# Fitting a minibinder to a methionyl-tRNA synthetase domain

An exposed strand edge poses an awkward chemical problem. Its backbone needs hydrogen-bond partners at just the right spacing, while the oily side chains nearby need cover, and a binder must supply both in one pose. Here the target was a methionyl-tRNA synthetase anticodon-binding domain-containing protein from an unclassified Vulcanisaeta, possibly just one domain of it.

Target sequence: MLNDVIGNFIHRVLTFIATRFNGVVPGGDLKDVDIRYRDEALAHFKNAEDHYEKIELRDALLETVETARVGNKYLNERQPWELIKTNKDEAGTVITNALHIVKASSIALWPIIPRSMEELWAMAGFGNLRWSDAYEPPRPGTKVINVRPLFKKISYEEFKSMLKKLEEIRNEKDKGKYPWEQVWLPK

Starting minibinder, 66 residues: DDEEKLLLLILLIIDKLNKAAESDDDKVDMLYIAKEGDDGYAVFFENKKGQLIKTVYIPDSAYKSR

The predicted pose of the binder on its target:
């Protein structure tokens, strides 16, 4: 589901590490299933790179989204929030591997929103990254700090409600005036 | 204010995208907004199918008063 890719995957992984592992990347040895998901995600990263080289920016962004979608599928299959109840070490392995997919996704997304991705890298303890760093797993012991949403997620219905609410407040206090008339007129 | 002007500009973009949509499921359902440093906002638009249909960069100069 595309709507979970941009914000939800990244935030789920960073928040899980921050709250369940004291912000310290736990590491661990990957099982075959973990490797399979990582390799699938990195194949999409490679496709994004190939599209960027051809200046096919829409297709590059679509492959970037697919990189993160694989990450969401991985979390849903491995369920580290359930694993942590009985096997914290395996949950740590899973979330570290998911953080690797976050890293790759963020590098692929950097050409589109570079400032936001650099903020993500600081939050995740990645430092400044090169393209080839997408293939390197996160270092165990790295600290995740100051986790905050990078994106504000708004439904169209919520968006319309925000505009109507602002209009109602202004009209209540400033009878007979419409906010769009005030906004559109040059001063 | 500047925030209201930004929201109205985004609404105009949504209206354009919805007029171009081939079906109701192709219309905008979700937005993702990222502040890009001090310079503006990146906005991602998704349809009801969860597909990314448009990415727009809105510089602060496009909506801020002088």
């Amino acid at each position: 589901m595309l709507n979970d890719v941009i914000g939800n995957f990244i935030h789920r992984v960073l928040t899980f590490i921050a709250t369940r592992f004291n912000g310290v990347v736990p590491g661990g040895d990957l099982k075959d299933v973990d490797i399979r998901y990582r390799d699938e995600a990195l194949a999409h990263f490679k496709n994004a790179e190939d599209h960027y080289e051809k200046i096919e920016l829409r297709d590059a962004l679509l492959e970037t989204v697919e990189t993160a979608r694989v990450g969401n599928k991985y979390l849903n299959e491995r369920q580290p929030w359930e694993l942590i109840k009985t096997n914290k070490d395996e949950a740590g392995t899973v979330i570290t591997n998911a953080l690797h997919i976050v890293k790759a996704s963020s590098i692929a997304l950097w050409p589109i929103i570079p400032r936001s991705m650099e903020e993500l890298w600081a939050m995740a303890g990645f430092g400044n990254l090169r393209w080839s760093d997408a293939y390197e797993p996160p270092r165990p012991g790295t600290k995740v700090i100051n986790v905050r949403p990078l994106f504000k997620k708004i439904s169209y219905e919520e968006f319309k409600s925000m505009l109507k609410k602002l209009e109602e407040i202004r009209n209540e206090k400033d009878k007979g005036k419409y906010p769009w008339e005030q906004v559109w007129l040059p001063k | 204010d500047d925030e209201e002007k930004l929201l109205l500009l985004i609404l105009l973009i949504i209206d354009k995208l919805n007029k171009a949509a081939e079906s109701d499921d192709d219309k905008v359902d979700m937005l993702y907004i990222a502040k890009e440093g001090d310079d503006g906002y990146a906005v991602f638009f998704e349809n009801k199918k969860g597909q990314l249909i448009k990415t727009v960069y809105i510089p602060d100069s496009a909506y801020k008063s002088r």

All structures and outcomes were determined computationally, not measured by experiment. In each round, a script edited the best design so far, called the template, and the variant was compared with it.

## The first helix and the sheet

Round 1 put alanine in place of the binder's Leu8, serine in place of Ile10, asparagine in place of Asp39 and lysine in place of Glu46. The variant ranked worse and could not be placed reliably. On the first helix, Leu8 had grazed the target's Leu163 and Ile10 had rested against Phe159. On the second strand, Asp39 had formed a salt bridge with the target's Arg115, and Glu46 had hydrogen-bonded to the backbone of Asn3. This round alone could not apportion the blame.

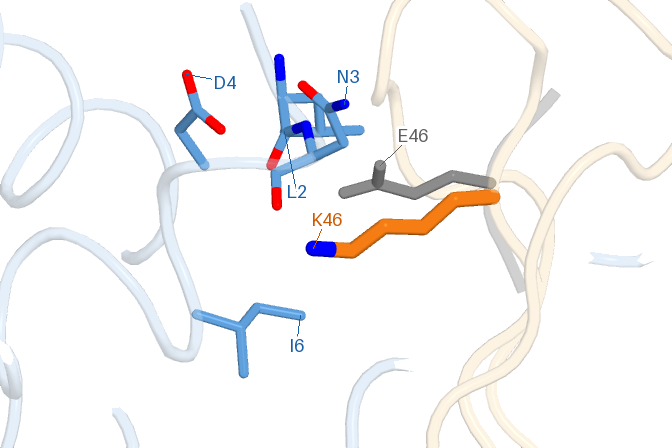
Lysine in place of Glu46 near the target's Leu2 and Asn3, with the old side chain gray, the new one orange and target residues blue. Throughout, dashed lines are the polar contacts of just the one model drawn; the description keeps to bonds found in a majority of the models.

Proline in place of Glu4, in round 2, ranked about the same, and the template stayed. A salt bridge to the target's Arg170 gave way to contact with Leu166. Proline is often tolerated in the first turn of a helix, and the nonpolar contact may have offset the lost charge pair.

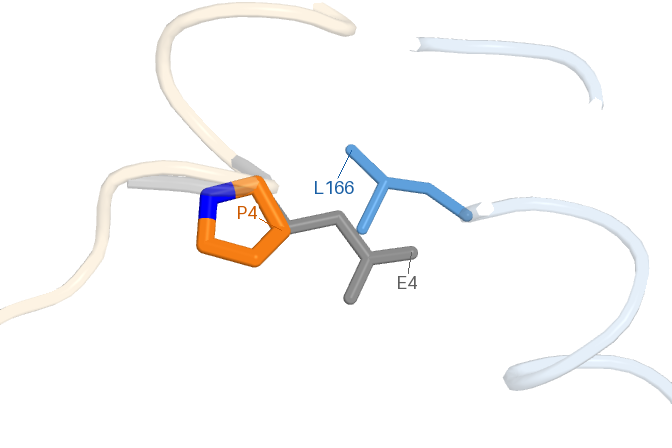
Proline in place of Glu4, beside the target's Leu166.

Round 3 combined leucine in place of Lys5 with tyrosine in place of Ala34, a pair the calculation disfavored. No dependable pose emerged. Lys5, on the helix, had lacked a steady partner, whereas Ala34, on the first strand, had sat against the target's Phe151. Crowding by the tyrosine ring was plausible, though not tested alone.

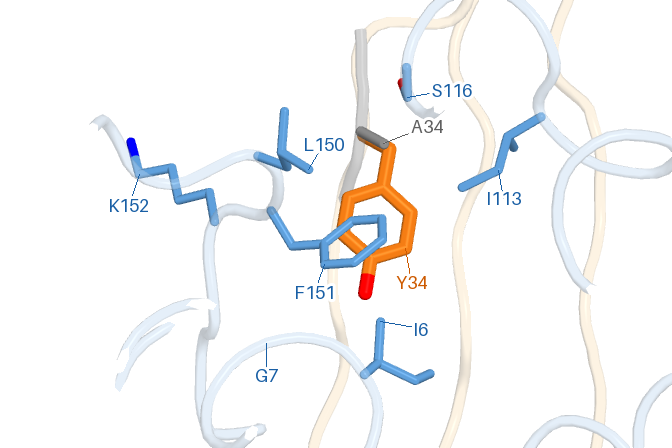
Tyrosine in place of Ala34, among the target's Ile113, Leu150 and Phe151.

In round 4, glutamine in place of Lys5, valine in place of Ile33, alanine in place of Glu46 and isoleucine in place of Leu52 were together expected to hurt. The binding mode became uncertain. The first-strand residue Ile33 had paired its backbone with the target's Lys152, and the loop residue Leu52 had touched Leu2 and Leu61. Valine could in principle keep that pairing, but alanine could not replace the side-chain hydrogen bond of Glu46.

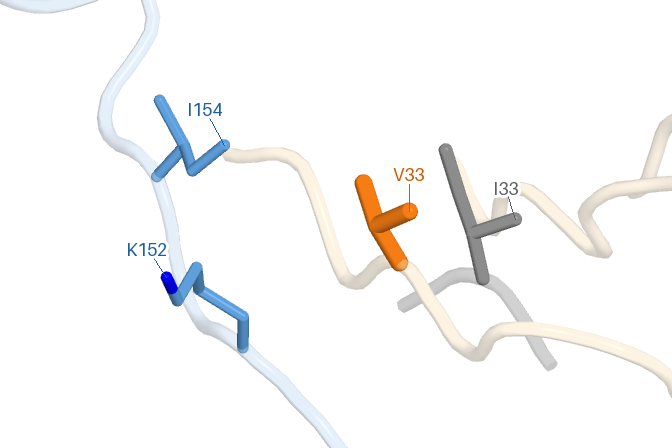
Valine in place of Ile33, by the target's Lys152 and Ile154.

Isoleucine in place of Met30 ranked worse in round 5, leaving no trustworthy pose. From the first strand, methionine had lain across the target's Lys153 and Ser155. Isoleucine normally suits a strand, so the likelier problem was shape, as it is shorter and branches next to the backbone.

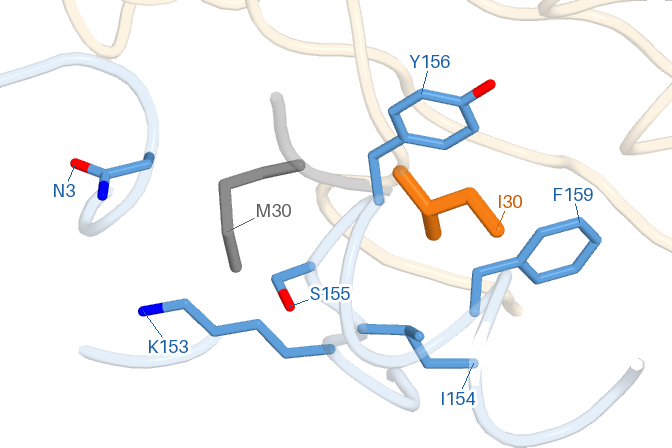
Isoleucine in place of Met30, facing the target's Lys153 and Ser155.

Round 6 brought tryptophan in place of both Lys5 and Gln51, asparagine in place of Asp15 and serine in place of Met30. The calculation disfavored the set and could not settle on a complex. The two helix positions, 5 and 15, had made no lasting contact, and Gln51, in a loop, had only brushed the target's Leu2. Serine, like isoleucine, lacks methionine's reach, although the other edits may have contributed.

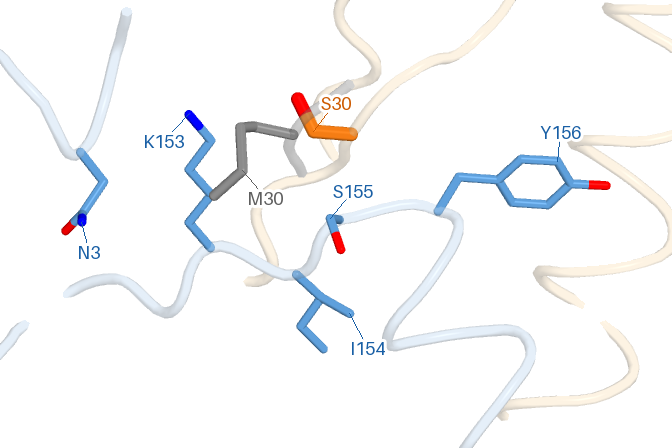
Serine in place of Met30, near the target's Lys153, Ile154 and Ser155.

On its own in round 7, lysine in place of Glu46 was expected to hurt, and the pose was unresolved. Glutamate had leaned on the target's Leu2 and hydrogen-bonded to the backbone of Asn3. A carboxylate can accept a bond from a backbone NH, which neither a lysine nor an alanine side chain can do. That may explain the result, and this edit could by itself have accounted for round 1.

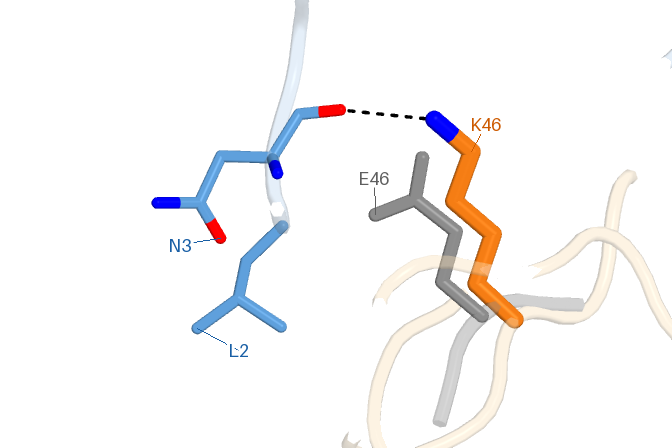
Lysine in place of Glu46, next to the target's Leu2 and Asn3.

Valine in place of Tyr32 ranked far better in round 8 and became the template. On the first strand, tyrosine had contacted the target's Asn3 and Lys153, while valine nestled against Leu2, Asn3 and Phe151. The pose shifted too. The binder's Ala34 gained the target's Ile113, Glu3 reached Trp180, and Glu46 moved its hydrogen bond from the backbone of Asn3 to that of Met1. Glu46 and Leu52 both came away from the target's Leu2. A compact, strand-friendly side chain probably let the sheet seat itself where the ring had been too bulky.

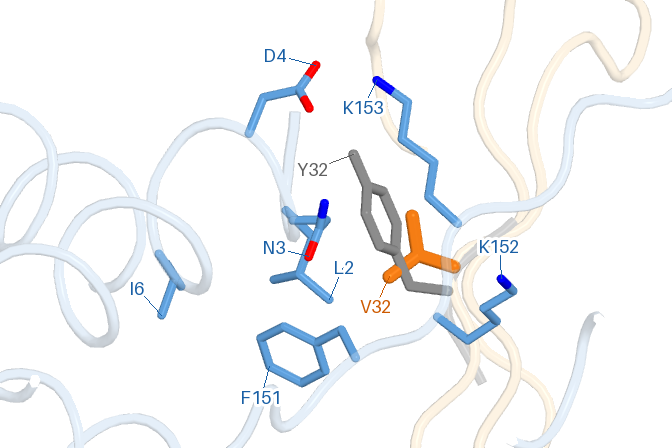
Valine in place of Tyr32, among the target's Leu2, Asn3, Phe151 and Lys153.

## The helix and the neighboring strand edge

Round 9, with arginine in place of Lys5, left the ranking essentially unchanged and was not kept. Neither side chain held on to the target, so one positive charge simply replaced another away from the interface.

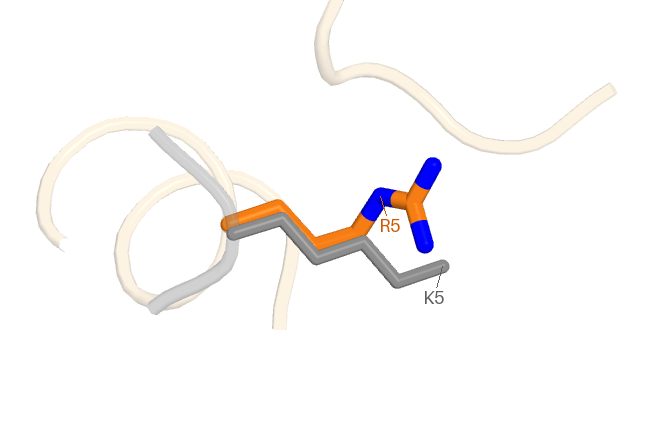
Arginine in place of Lys5, with no target residue close enough to draw.

The calculation strongly disfavored glutamine in place of Leu31 in round 10, and gave no credible pose. Leu31 had paired its backbone with the target's Ile154, and in the starting design it had also touched Phe159. Glutamine has the same backbone, so the cost presumably came from putting a polar amide in oily surroundings.

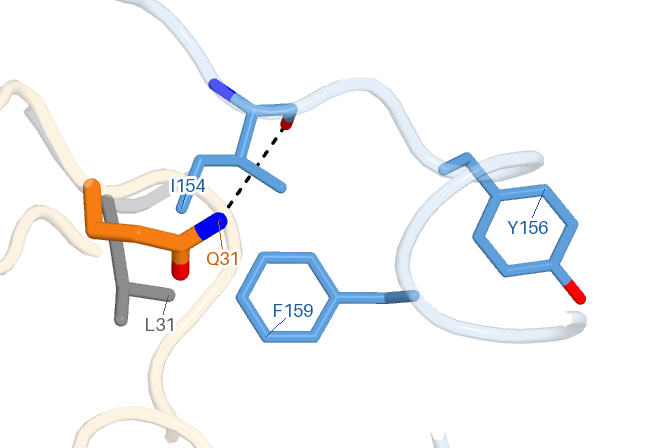
Glutamine in place of Leu31, near the target's Ile154 and Phe159.

Round 11 put methionine in place of Leu7, glutamate in place of both Leu12 and Lys16, and asparagine in place of Lys35. This combination was expected to help and became the template. On the helix, Met7 met the same target residues as leucine had: Phe159, Met162, Leu163, Leu166 and Trp184. Positions 12 and 16 stayed clear of the target, and Asn35, on the first strand, kept the backbone bond to Ser116.

Elsewhere, the binder's Tyr57 gained contact and a hydrogen bond with the target's Ile112. However, a few helix contacts lapsed, and the binder's Glu4 drew near the like-charged Glu167. The contacts did not clearly explain the gain or single out an edit.

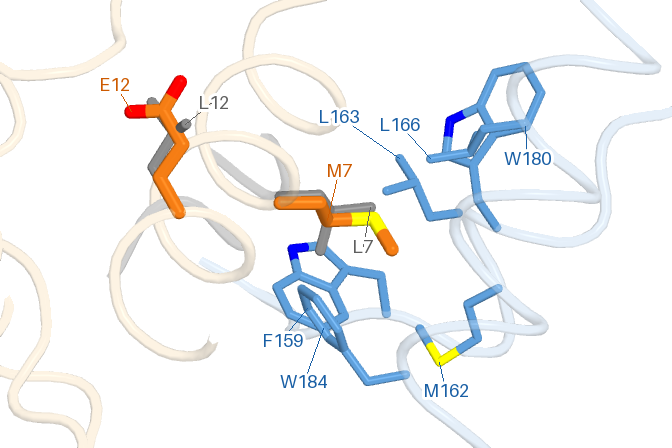
Methionine in place of Leu7 and glutamate in place of Leu12, with the target's Phe159, Met162, Leu163, Leu166 and Trp184.

Glutamine in place of Glu3 and alanine in place of Leu11 ranked better in round 12, and both were carried forward. Glu3 had only skimmed the target's Trp184, whereas Gln3 rested on Val183. Despite its size, Ala11 kept Phe159 and added Leu163. The binder's Met7 reached Trp180, Leu8 moved from Leu163 to Leu166, and Glu4 left Glu167, although Leu31 lost touch with Phe159. The smaller residue may have let the helix settle closer, but the two edits were never separated.

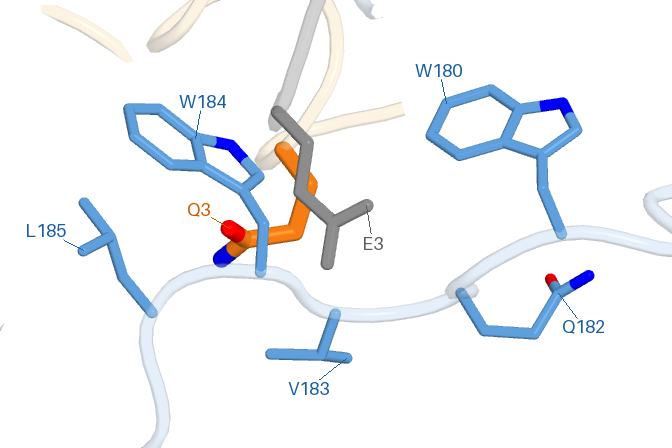
Glutamine in place of Glu3, by the target's Trp180, Val183 and Trp184.

Methionine in place of Leu8 made no clear difference in round 13, so leucine stayed. Steady contact with the target's Leu166 became glancing contact with Leu163, Leu166 and Arg170, suggesting that this helix position could accept either nonpolar shape.

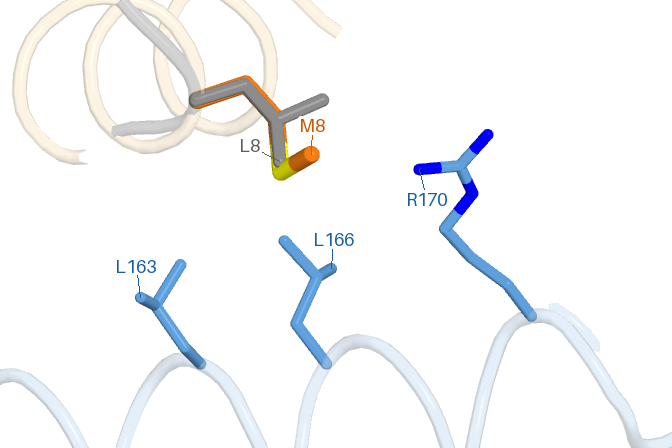
Methionine in place of Leu8, near the target's Leu163, Leu166 and Arg170.

## Around the target's loops and hydrophobic patches

Round 14 paired isoleucine in place of Asn35 with leucine in place of Phe44, and ranked far worse. Ile35 kept the backbone bond to the target's Ser116 and added one to Leu150, but lost asparagine's hydrogen bond to Pro186. The binder's Gly37 and Gly40 also let go of the target's Lys187. On the second strand, Phe44 had spanned the target's Leu2, Ile112 and Ile113, while leucine reached only Leu2. Either the reduced cover or the loosened hold on the target's tail could have outweighed the few new contacts.

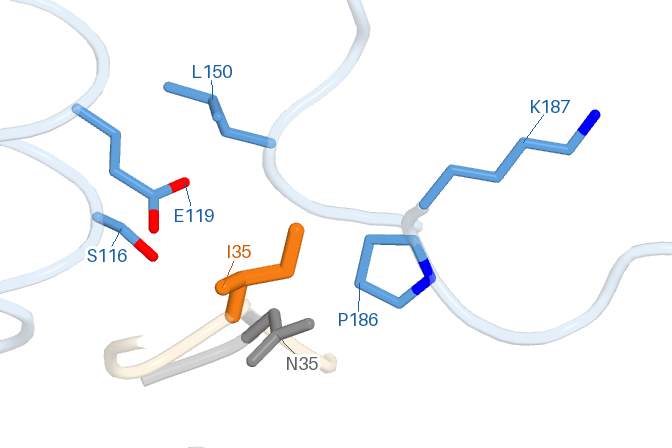
Isoleucine in place of Asn35, among the target's Ser116, Leu150, Pro186 and Lys187.

Asparagine in place of Ile14, in round 15, was expected to hurt badly. From the helix, isoleucine had covered the target's Tyr156 and Phe159. Asparagine stayed against Tyr156 and hydrogen-bonded to it, but abandoned Phe159, and several binder contacts with the target's Leu185 and Lys187 disappeared. The new bond was apparently poor payment for nonpolar cover over two aromatic rings.

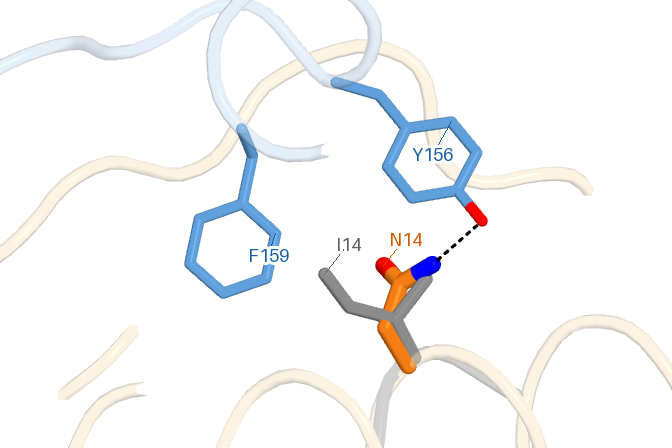
Asparagine in place of Ile14, beside the target's Tyr156 and Phe159.

With histidine in place of Leu52, round 16 ranked about level with the template, which was retained. This loop position kept its backbone bond to the target's Arg58, added a side-chain bond to it, and touched Met1 and Leu61. The extra contacts did not translate into a predicted gain.

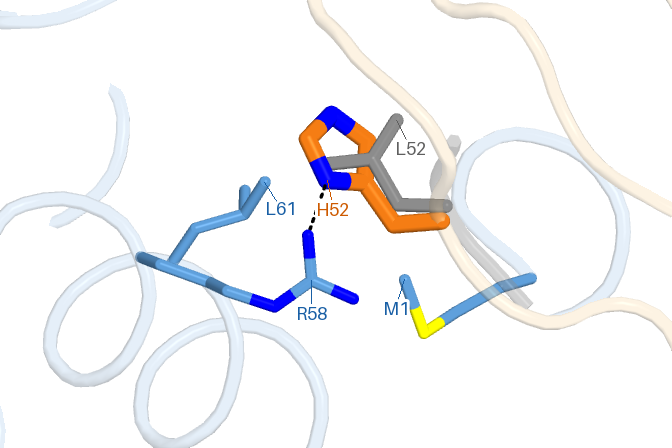
Histidine in place of Leu52, near the target's Met1, Arg58 and Leu61.

Round 17 put isoleucine in place of Leu8, glutamine in place of Leu31, glycine in place of Ile33 and tyrosine in place of Ala34. The calculation heavily disfavored the variant and could not position it with confidence. Leu8 had touched the target's Leu166, and Gln31 had already been costly alone. Glycine, a poor strand former, removed a side chain that had met the target's Trp184 and Leu185, while tyrosine may have crowded Ile113 and Phe151.

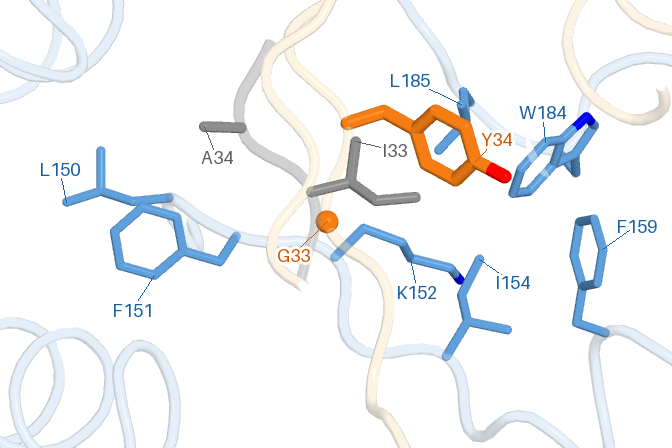
Tyrosine in place of Ala34 and glycine in place of Ile33, with the target's Phe151, Lys152, Trp184 and Leu185.

## What this target wants

The best design was the template from round 12, which ranked far better than the start and had a confidently predicted interface. It carried Gln3, Met7, Ala11, Glu12, Glu16, Val32 and Asn35.

Final sequence: DDQEKLMLLIAEIIDELNKAAESDDDKVDMLVIANEGDDGYAVFFENKKGQLIKTVYIPDSAYKSR

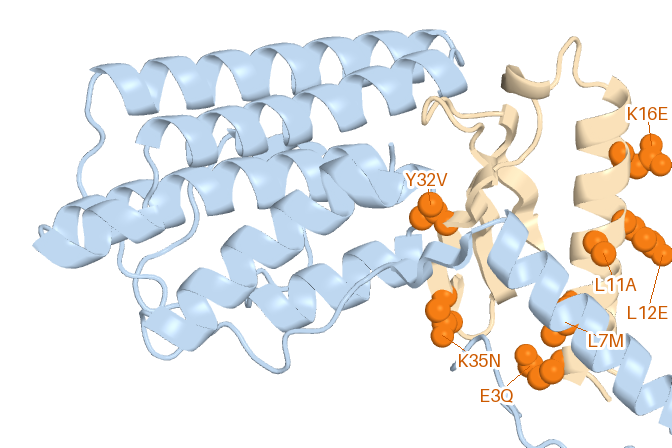
The final complex, with the target pale blue, the binder pale orange and side chains that differ from the start as orange spheres.

The predictions favored a binder strand whose positions 29, 31 and 33 paired with the backbone of the target's Tyr156, Ile154 and Lys152. Along it, they preferred a long, unbranched methionine at 30, nonpolar leucine at 31 and, most clearly, compact valine at 32. Ile33 and a small Ala34 belonged to the favored design but were never varied alone.

On the binder's helix, Met7, Ile10, Ala11 and Ile14 covered the target's hydrophobic face around Phe159, with a clear preference for isoleucine over a polar amide at 14. Elsewhere on the binder, Glu46 supplied an acceptor for the target's N-terminal backbone. Phe44 covered the target's Ile112 and Ile113 and Asn35 held its tail, though these two were only replaced together.

Binder positions 4, 5, 8 and 52 tolerated the single edits tried. The predictions argued against polar amides at 31 or 14, a bulky ring at 32, isoleucine at 30 and lysine at 46.